The target was a GFA family protein from Alphaproteobacteria.

Target sequence: MTEKSGQCLCGAVKFTATLKNGDVGVCHCSTCRRGTAGSYFAIDCGDTLKFENEAALGVYNSSDWAERGFCKSCGSPIFWRTKDRKTNIVSVNAFDDVDALRLDHEVFIDEKPGYYSFSEKTQQMTGAQVFEMFANAQKD

Starting minibinder sequence: SKQIAEFRRVAREYKKLLRSMKRDKERKGNTEVAAILQRMIDRVDAKEAELTPGGDDSPEARRKIQRQMNKMRMLNRQMPKYYHN

Computed backbone of the complex, before any changes:
């Protein structure tokens, strides 16, 4: 697994992370769309996200279990993470090199606005399908 | 017993997550997902109701309770990954 570098638009926030795999996900839920001014294209970096300097890093406490990171200077969204910092879902387009990555899956497809679609064949789940998967795992 | 008390503690934390997600989905008008979350809460409540002090304390019963707790702990950790609030 290769460590990769990334940054915000202005360069004040610089980071490294190791991707779990090359699979890019997109979340179409209303929170991700509002928080990132688009769909949230992101990749699971596990607990490997490290910042060169956190001085310009802003953190918004988005829920009881999670927070969102952004550059205080330029506003670039960088991550969604759990508060224990063990799960870091990092904006894929903040990385310096994304050429080898592929769009693999889309979640909350039922919350996707009608004005766009992607031509890539992806694994797609509605919000109900995501939560039904967890309900089934609870039974098992 | 101590295992039953631990089960109720684990269940309480897990239901706290489920209730928080359910409230958010209700606010957003997503009644289908809210209903799924309510079913998950109801199933935890039903399992809690089956536990009685002085009840079955066999090795099989203890392993079943432990497995249920581990599952709730795992779900409490994993579900936020797919719900970016």
């Amino acid at each position: 697994m290769t460590e990769k570098s990334g940054q915000c638009l202005c360069g004040a926030v610089k980071f490294t992370a190791t991707l779990k795999n090359g699979d890019v996900g997109v979340c179409h839920c209303s929170t991700c769309r509002r928080g990132t001014a688009g769909s949230y294209f992101a990749i699971d970096c596990g607990d490997t996200l490290k910042f060169e300097n956190e001085a310009a890093l802003g953190v918004y406490n988005s829920s009881d279990w999670a927070e969102r990171g952004f550059c205080k200077s330029c506003g670039s969204p960088i991550f969604w993470r759990t508060k224990d910092r063990k799960t870091n879902i990092v904006s894929v387009n903040a990385f310096d090199d994304v050429d080898a990555l592929r769009l693999d899956h889309e979640v909350f497809i039922d919350e996707k606005p009608g004005y766009y679609s992607f031509s890539e064949k992806t694994q797609q789940m509605t919000g109900a399908q995501v939560f039904e998967m967890f309900a089934n795992a609870q039974k098992d | 017993s101590k295992q039953i008390a631990e089960f109720r503690r684990v269940a309480r934390e897990y239901k706290k997550l489920l209730r928080s997600m359910k409230r958010d989905k209700e606010r957003k008008g997503n009644t289908e997902v809210a209903a799924i979350l309510q079913r998950m809460i109801d199933r935890v409540d039903a399992k809690e109701a089956e536990l009685t002090p002085g009840g079955d304390d066999s090795p099989e019963a203890r392993r079943k309770i432990q497995r249920q707790m581990n599952k709730m702990r795992m779900l409490n950790r994993q579900m936020p990954k797919y719900y970016h609030n």

All structures and effects on binding described here came from a structure prediction model, and none was measured in the laboratory.

## Variant 1: positions 40, 75 and 85

With M40->T in binder helix 2, L75->T in helix 3 and N85->W at the C-terminus, the modelled interface deteriorated sharply. T40 no longer reached target F134, while T75 kept that contact but lost target A137 and Q138. W85 retained the backbone hydrogen bonds to target S62, S63 and W80 but gave up a bond to T31. The short, polar threonines probably covered the target's helix poorly, although no mutation was isolated. The starting design remained the incumbent, the best design so far.

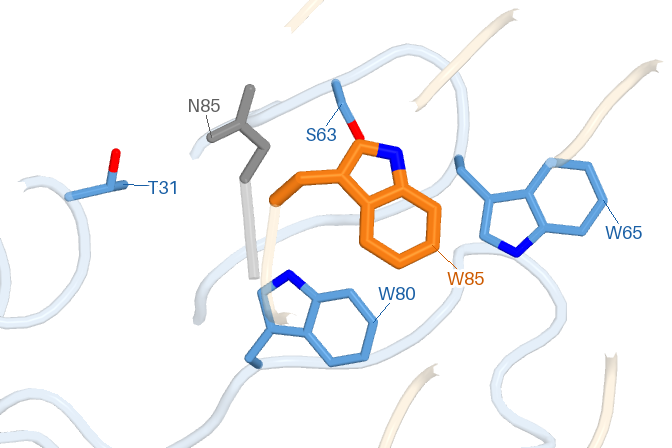
N85->W near target T31, S63, W65 and W80, with the old side chain gray, the new one orange and target residues blue. In every panel, a dashed line is a polar contact in that particular model; the text follows the consensus of the predictions, so the two can differ.

## Variant 2: positions 17, 40 and 85

Combining L17->Q in helix 1 with M40->Q and N85->P gave a variant that greatly underperformed the incumbent in silico. Q17 still touched target W65, but presented a polar amide to its aromatic ring. Q40 added a hydrogen bond to target Q138 while losing F134, and P85 lost those to target T31 and S63. Any of these changes could have contributed, and none was kept.

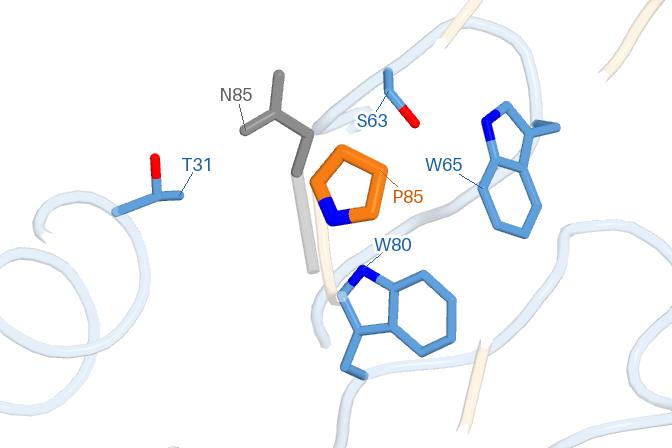
N85->P with target T31, S63, W65 and W80.

## Variant 3: position 82

Y82->S, in helix 3, left the modelled interface essentially unchanged. The tyrosine had rested against target V130 and F134, whereas serine reached only F134. The large ring therefore seemed dispensable, but its removal brought no advantage and Y82 stayed.

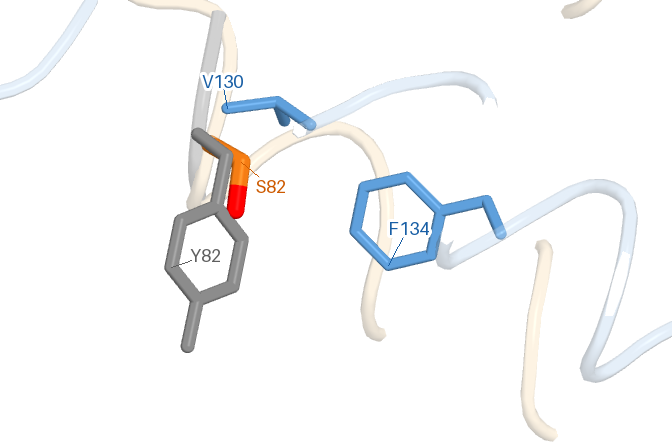
Y82->S beside target V130 and F134.

## Variant 4: positions 75 and 79

The modelled interface improved with L75->I and M79->I, both in helix 3. I75 preserved leucine's contacts with target F134, A137 and Q138, while I79 kept F134 and lost F131. Elsewhere, binder Q78 met target F134 and binder K25 met target F108. The stiffer, branched side chains may have adjusted the helix's fit while keeping it hydrophobic, but the contacts offered no clear explanation. Both mutations were carried forward.

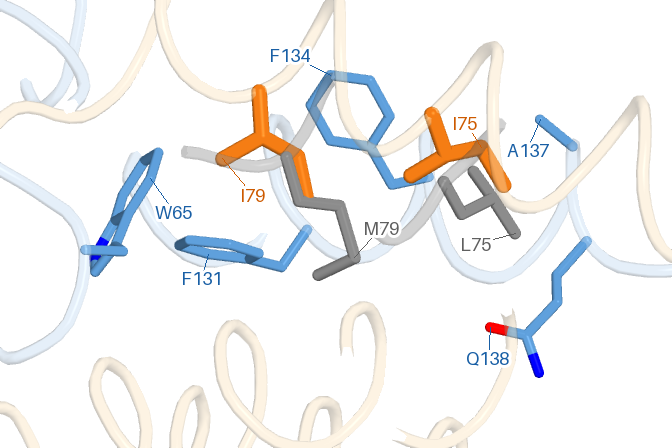
L75->I and M79->I with target W65, F131, F134, A137 and Q138.

## Variant 5: positions 17, 40 and 84

A variant carrying L17->D, M40->V and, in the C-terminal loop, H84->M underperformed by a wide margin in silico. D17 only grazed target W65, and V40 fell short of target F134. M84 preserved histidine's contacts with target C27, C32, W80 and I89 and its backbone hydrogen bond to R68, and additionally reached Y40. Lost hydrophobic coverage at binder positions 17 and 40 was thus a plausible cause, though M84 could not be cleared. The incumbent stood.

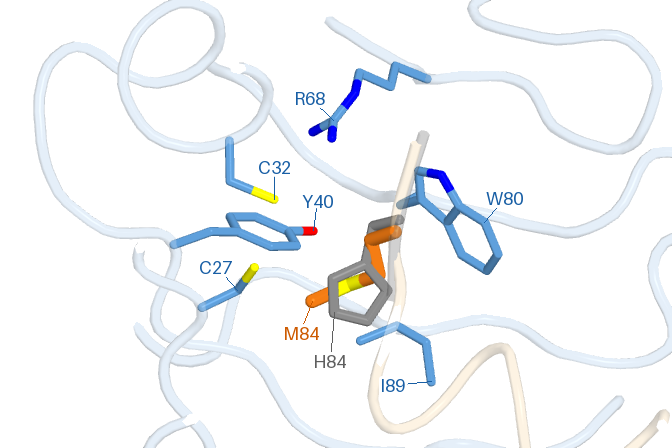
H84->M among target C27, C32, Y40, R68, W80 and I89.

## Variant 6: position 71

K71->Q, in helix 3, made no appreciable difference in silico. Like lysine, glutamine hydrogen-bonded to the backbone of target K139, and it also lay against that residue. A neutral donor apparently served as well as a charged one. K71 was retained.

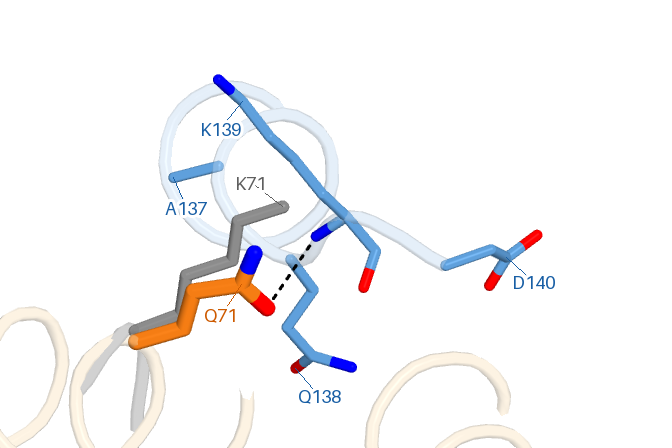
K71->Q near target A137, Q138, K139 and D140.

## Variant 7: position 32

After E32->K in helix 2, the modelled interface was neither better nor worse. Glutamate had touched target A128, while lysine found no stable partner. Tolerance of both the charge reversal and the lost contact suggested a peripheral position, and the incumbent was unchanged.

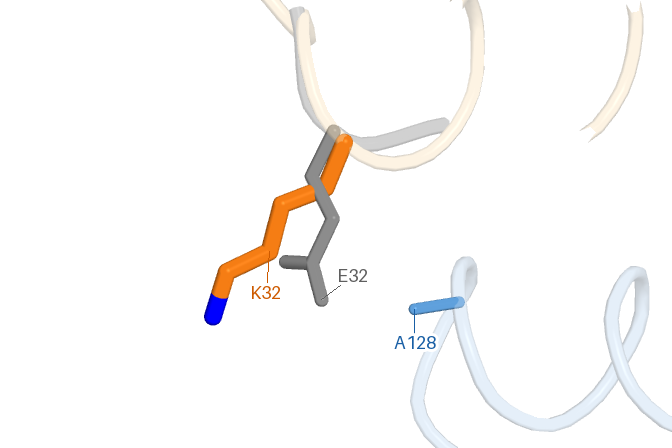
E32->K near target A128.

## Variant 8: positions 25, 75 and 76

Together, K25->F in helix 1 and I75->L and N76->Q in helix 3 outperformed the incumbent in silico. K25 had touched target F108 and formed a salt bridge with E111. F25 instead lay against both F108 and F131, while binder K28 took over the salt bridge. The restored L75 contacted target F134 and Q138 but not A137, and position 76 had no lasting target contact before or after. Joining the target's aromatic cluster was an attractive explanation, but F25 was not tested alone. All three mutations entered the incumbent.

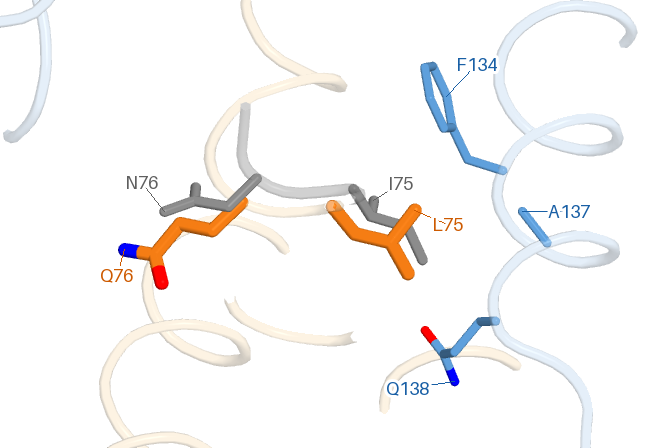
I75->L and N76->Q with target F134, A137 and Q138.

## Variant 9: positions 28 and 32

The pair K28->R, in helix 1, and E32->N performed on a par with the incumbent in silico. Arginine maintained the salt bridge to target E111 and added a hydrogen bond to S30, while N32 lost touch with target A128. Either basic residue appeared adequate opposite E111, and neither mutation was adopted.

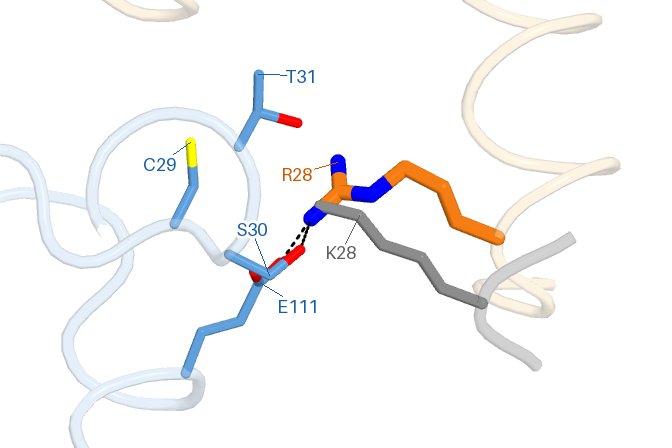
K28->R with target C29, S30, T31 and E111.

## Variant 10: position 85

N85->Q alone improved the modelled interface. The terminal residue kept its backbone hydrogen bonds to target S62 and W80 and its contact with W65, but now rested against S63 instead of hydrogen-bonding to it. The longer amide may have fitted this surface better. However, P85 had made similar contacts in an underperforming combination, so contacts alone did not explain the gain. This variant became the incumbent.

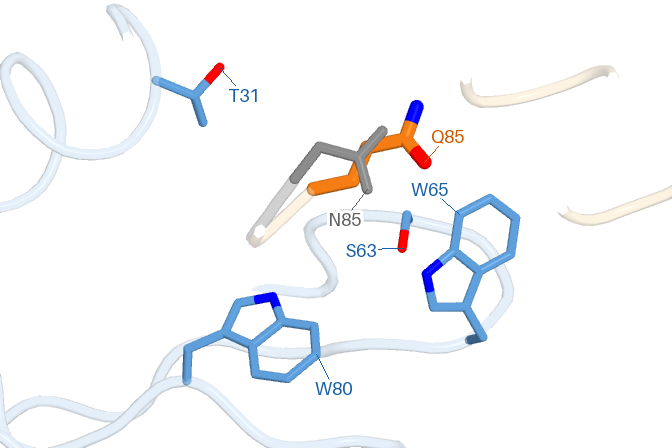
N85->Q beside target T31, S63, W65 and W80.

## Variant 11: position 83

The modelled interface deteriorated when Y83->K was introduced in the C-terminal loop. Tyrosine had contacted target C29, F108 and F131, of which lysine kept only the phenylalanines. The salt bridge between binder K28 and target E111 also disappeared. A flexible, charged chain was probably a poor substitute for a ring in this hydrophobic setting, and Y83 was kept.

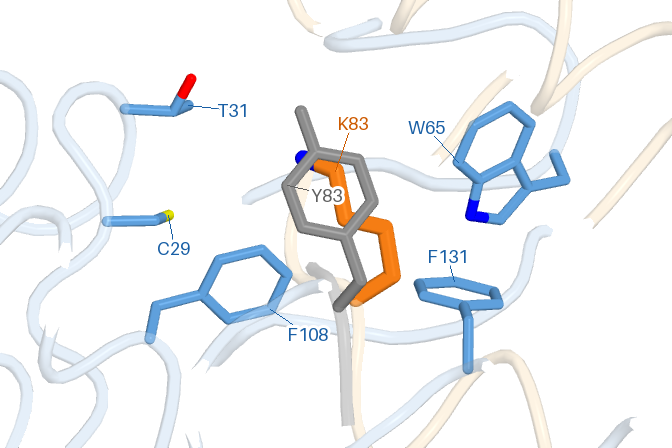
Y83->K with target C29, T31, W65, F108 and F131.

## Variant 12: position 78

In helix 3, Q78->M had a negligible effect in silico. Both side chains lay against target F134, and methionine found no further partner. Greater hydrophobicity evidently offered little here, so Q78 remained.

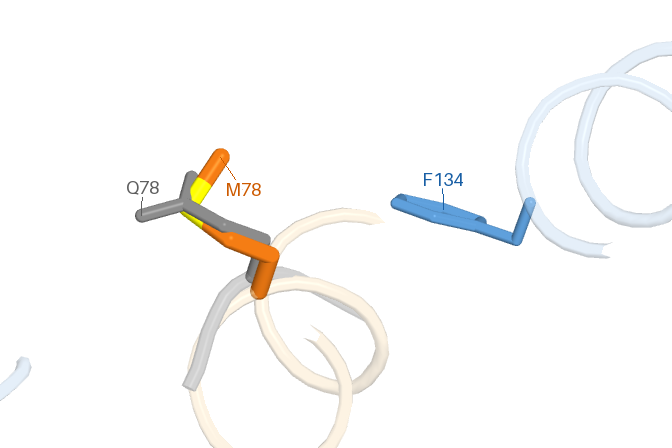
Q78->M beside target F134.

## Variant 13: position 43

The modelled interface held level with R43->Q in helix 2. Arginine had lain against target K139, bringing positive charges close together, whereas glutamine hydrogen-bonded to target Q138. Although this looked chemically favorable, the repulsion may have been weak near solvent. The mutation was not carried forward.

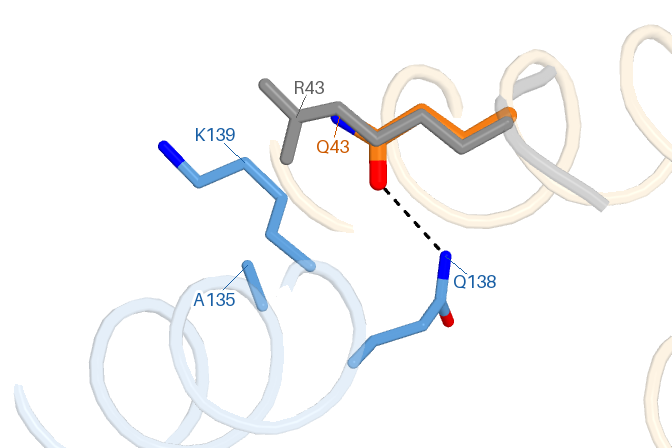
R43->Q near target A135, Q138 and K139.

## Variant 14: positions 17, 47 and 79

L17->A, K47->R in helix 2 and I79->T jointly underperformed in silico. Alanine no longer held a contact with target W65, and T79 still met target F134 but brought a hydroxyl to a hydrophobic site. Neither residue at position 47 engaged the target consistently. The changes at 17 and 79 were therefore the likelier causes, and the incumbent was retained.

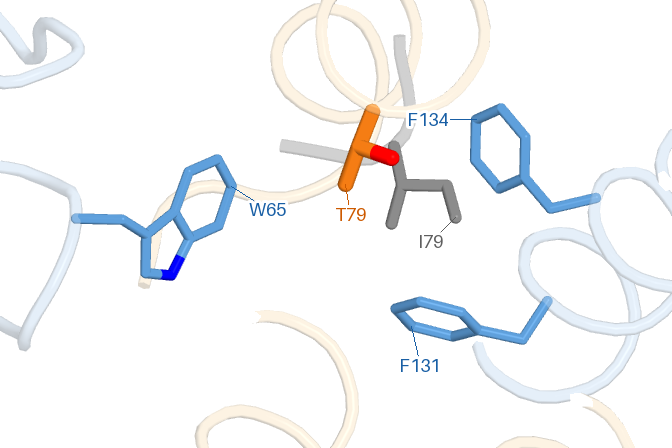
I79->T with target W65, F131 and F134.

## Variant 15: positions 17, 32 and 37

A large deterioration of the modelled interface followed L17->K, E32->D and, in helix 2, L37->F. K17 scarcely reached target W65, and D32 lost target A128, a loss tolerated earlier. F37 contacted target F131 as leucine had, but binder M21 no longer did. The bulkier ring may have crowded this site, though its effect could not be separated from that of losing L17. The variant was discarded.

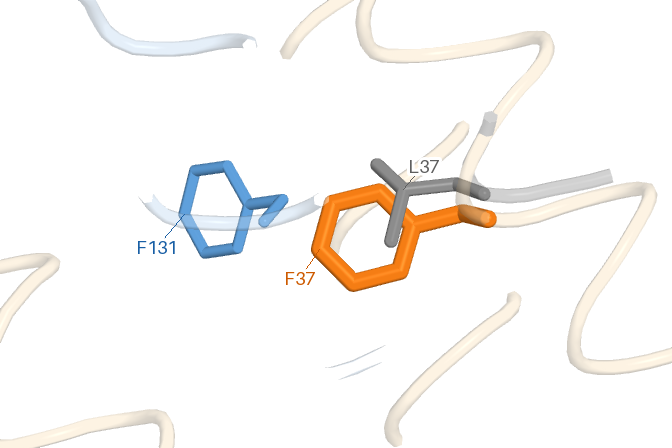
L37->F beside target F131.

## Variant 16: positions 21 and 75

With M21->K in helix 1 and L75->E, the design fell far behind the incumbent in silico. K21 lost methionine's contact with target F131, while E75 stayed against target F134 but lost Q138. Both mutations put charge where hydrophobic side chains had met aromatic rings, a probable cost that new hydrogen bonds elsewhere did not offset. Neither was kept.

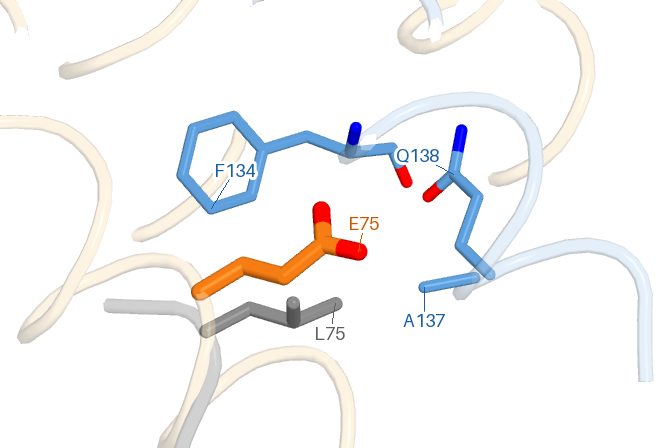
L75->E with target F134, A137 and Q138.

## The final design and the target's preferences

Variant 10 was the best overall. It differed from the start by K25->F, N76->Q, M79->I and N85->Q, greatly outperformed it in silico, and had a confidently predicted interface.

Final sequence: SKQIAEFRRVAREYKKLLRSMKRDFERKGNTEVAAILQRMIDRVDAKEAELTPGGDDSPEARRKIQRQMNKMRMLQRQIPKYYHQ

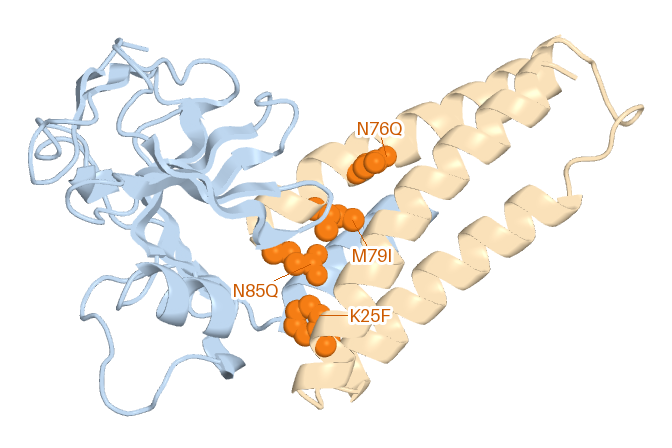
The final complex, with the target pale blue, the binder pale orange and side chains that differ from the start as orange spheres.

The predictions favored hydrophobic coverage of the target's exposed aromatic residues. Target F131 was surrounded by binder M21, F25, V33, I36, L37 and Y83, with F25 and Y83 also covering F108. Target F134 was met by binder M40, I79 and position 75, where both leucine and isoleucine appeared in improved designs. Binder L17 lay against target W65. At the C-terminus, binder H84 and Q85 made backbone hydrogen bonds to target R68, S62 and W80, and glutamine was preferred to asparagine at 85. A basic residue at binder position 28 complemented target E111, while positions 32, 43, 71, 78 and 82 tolerated the substitutions tried.

The predictions argued most directly against replacing binder Y83 with lysine. They also disfavored designs with polar, charged or smaller residues at binder positions 17 and 40, or polar or charged ones at 21, 75 and 79, although that evidence came from combined mutations. Overall, they favored keeping the aromatic surface covered with well-fitted nonpolar side chains over adding hydrogen bonds around its edge.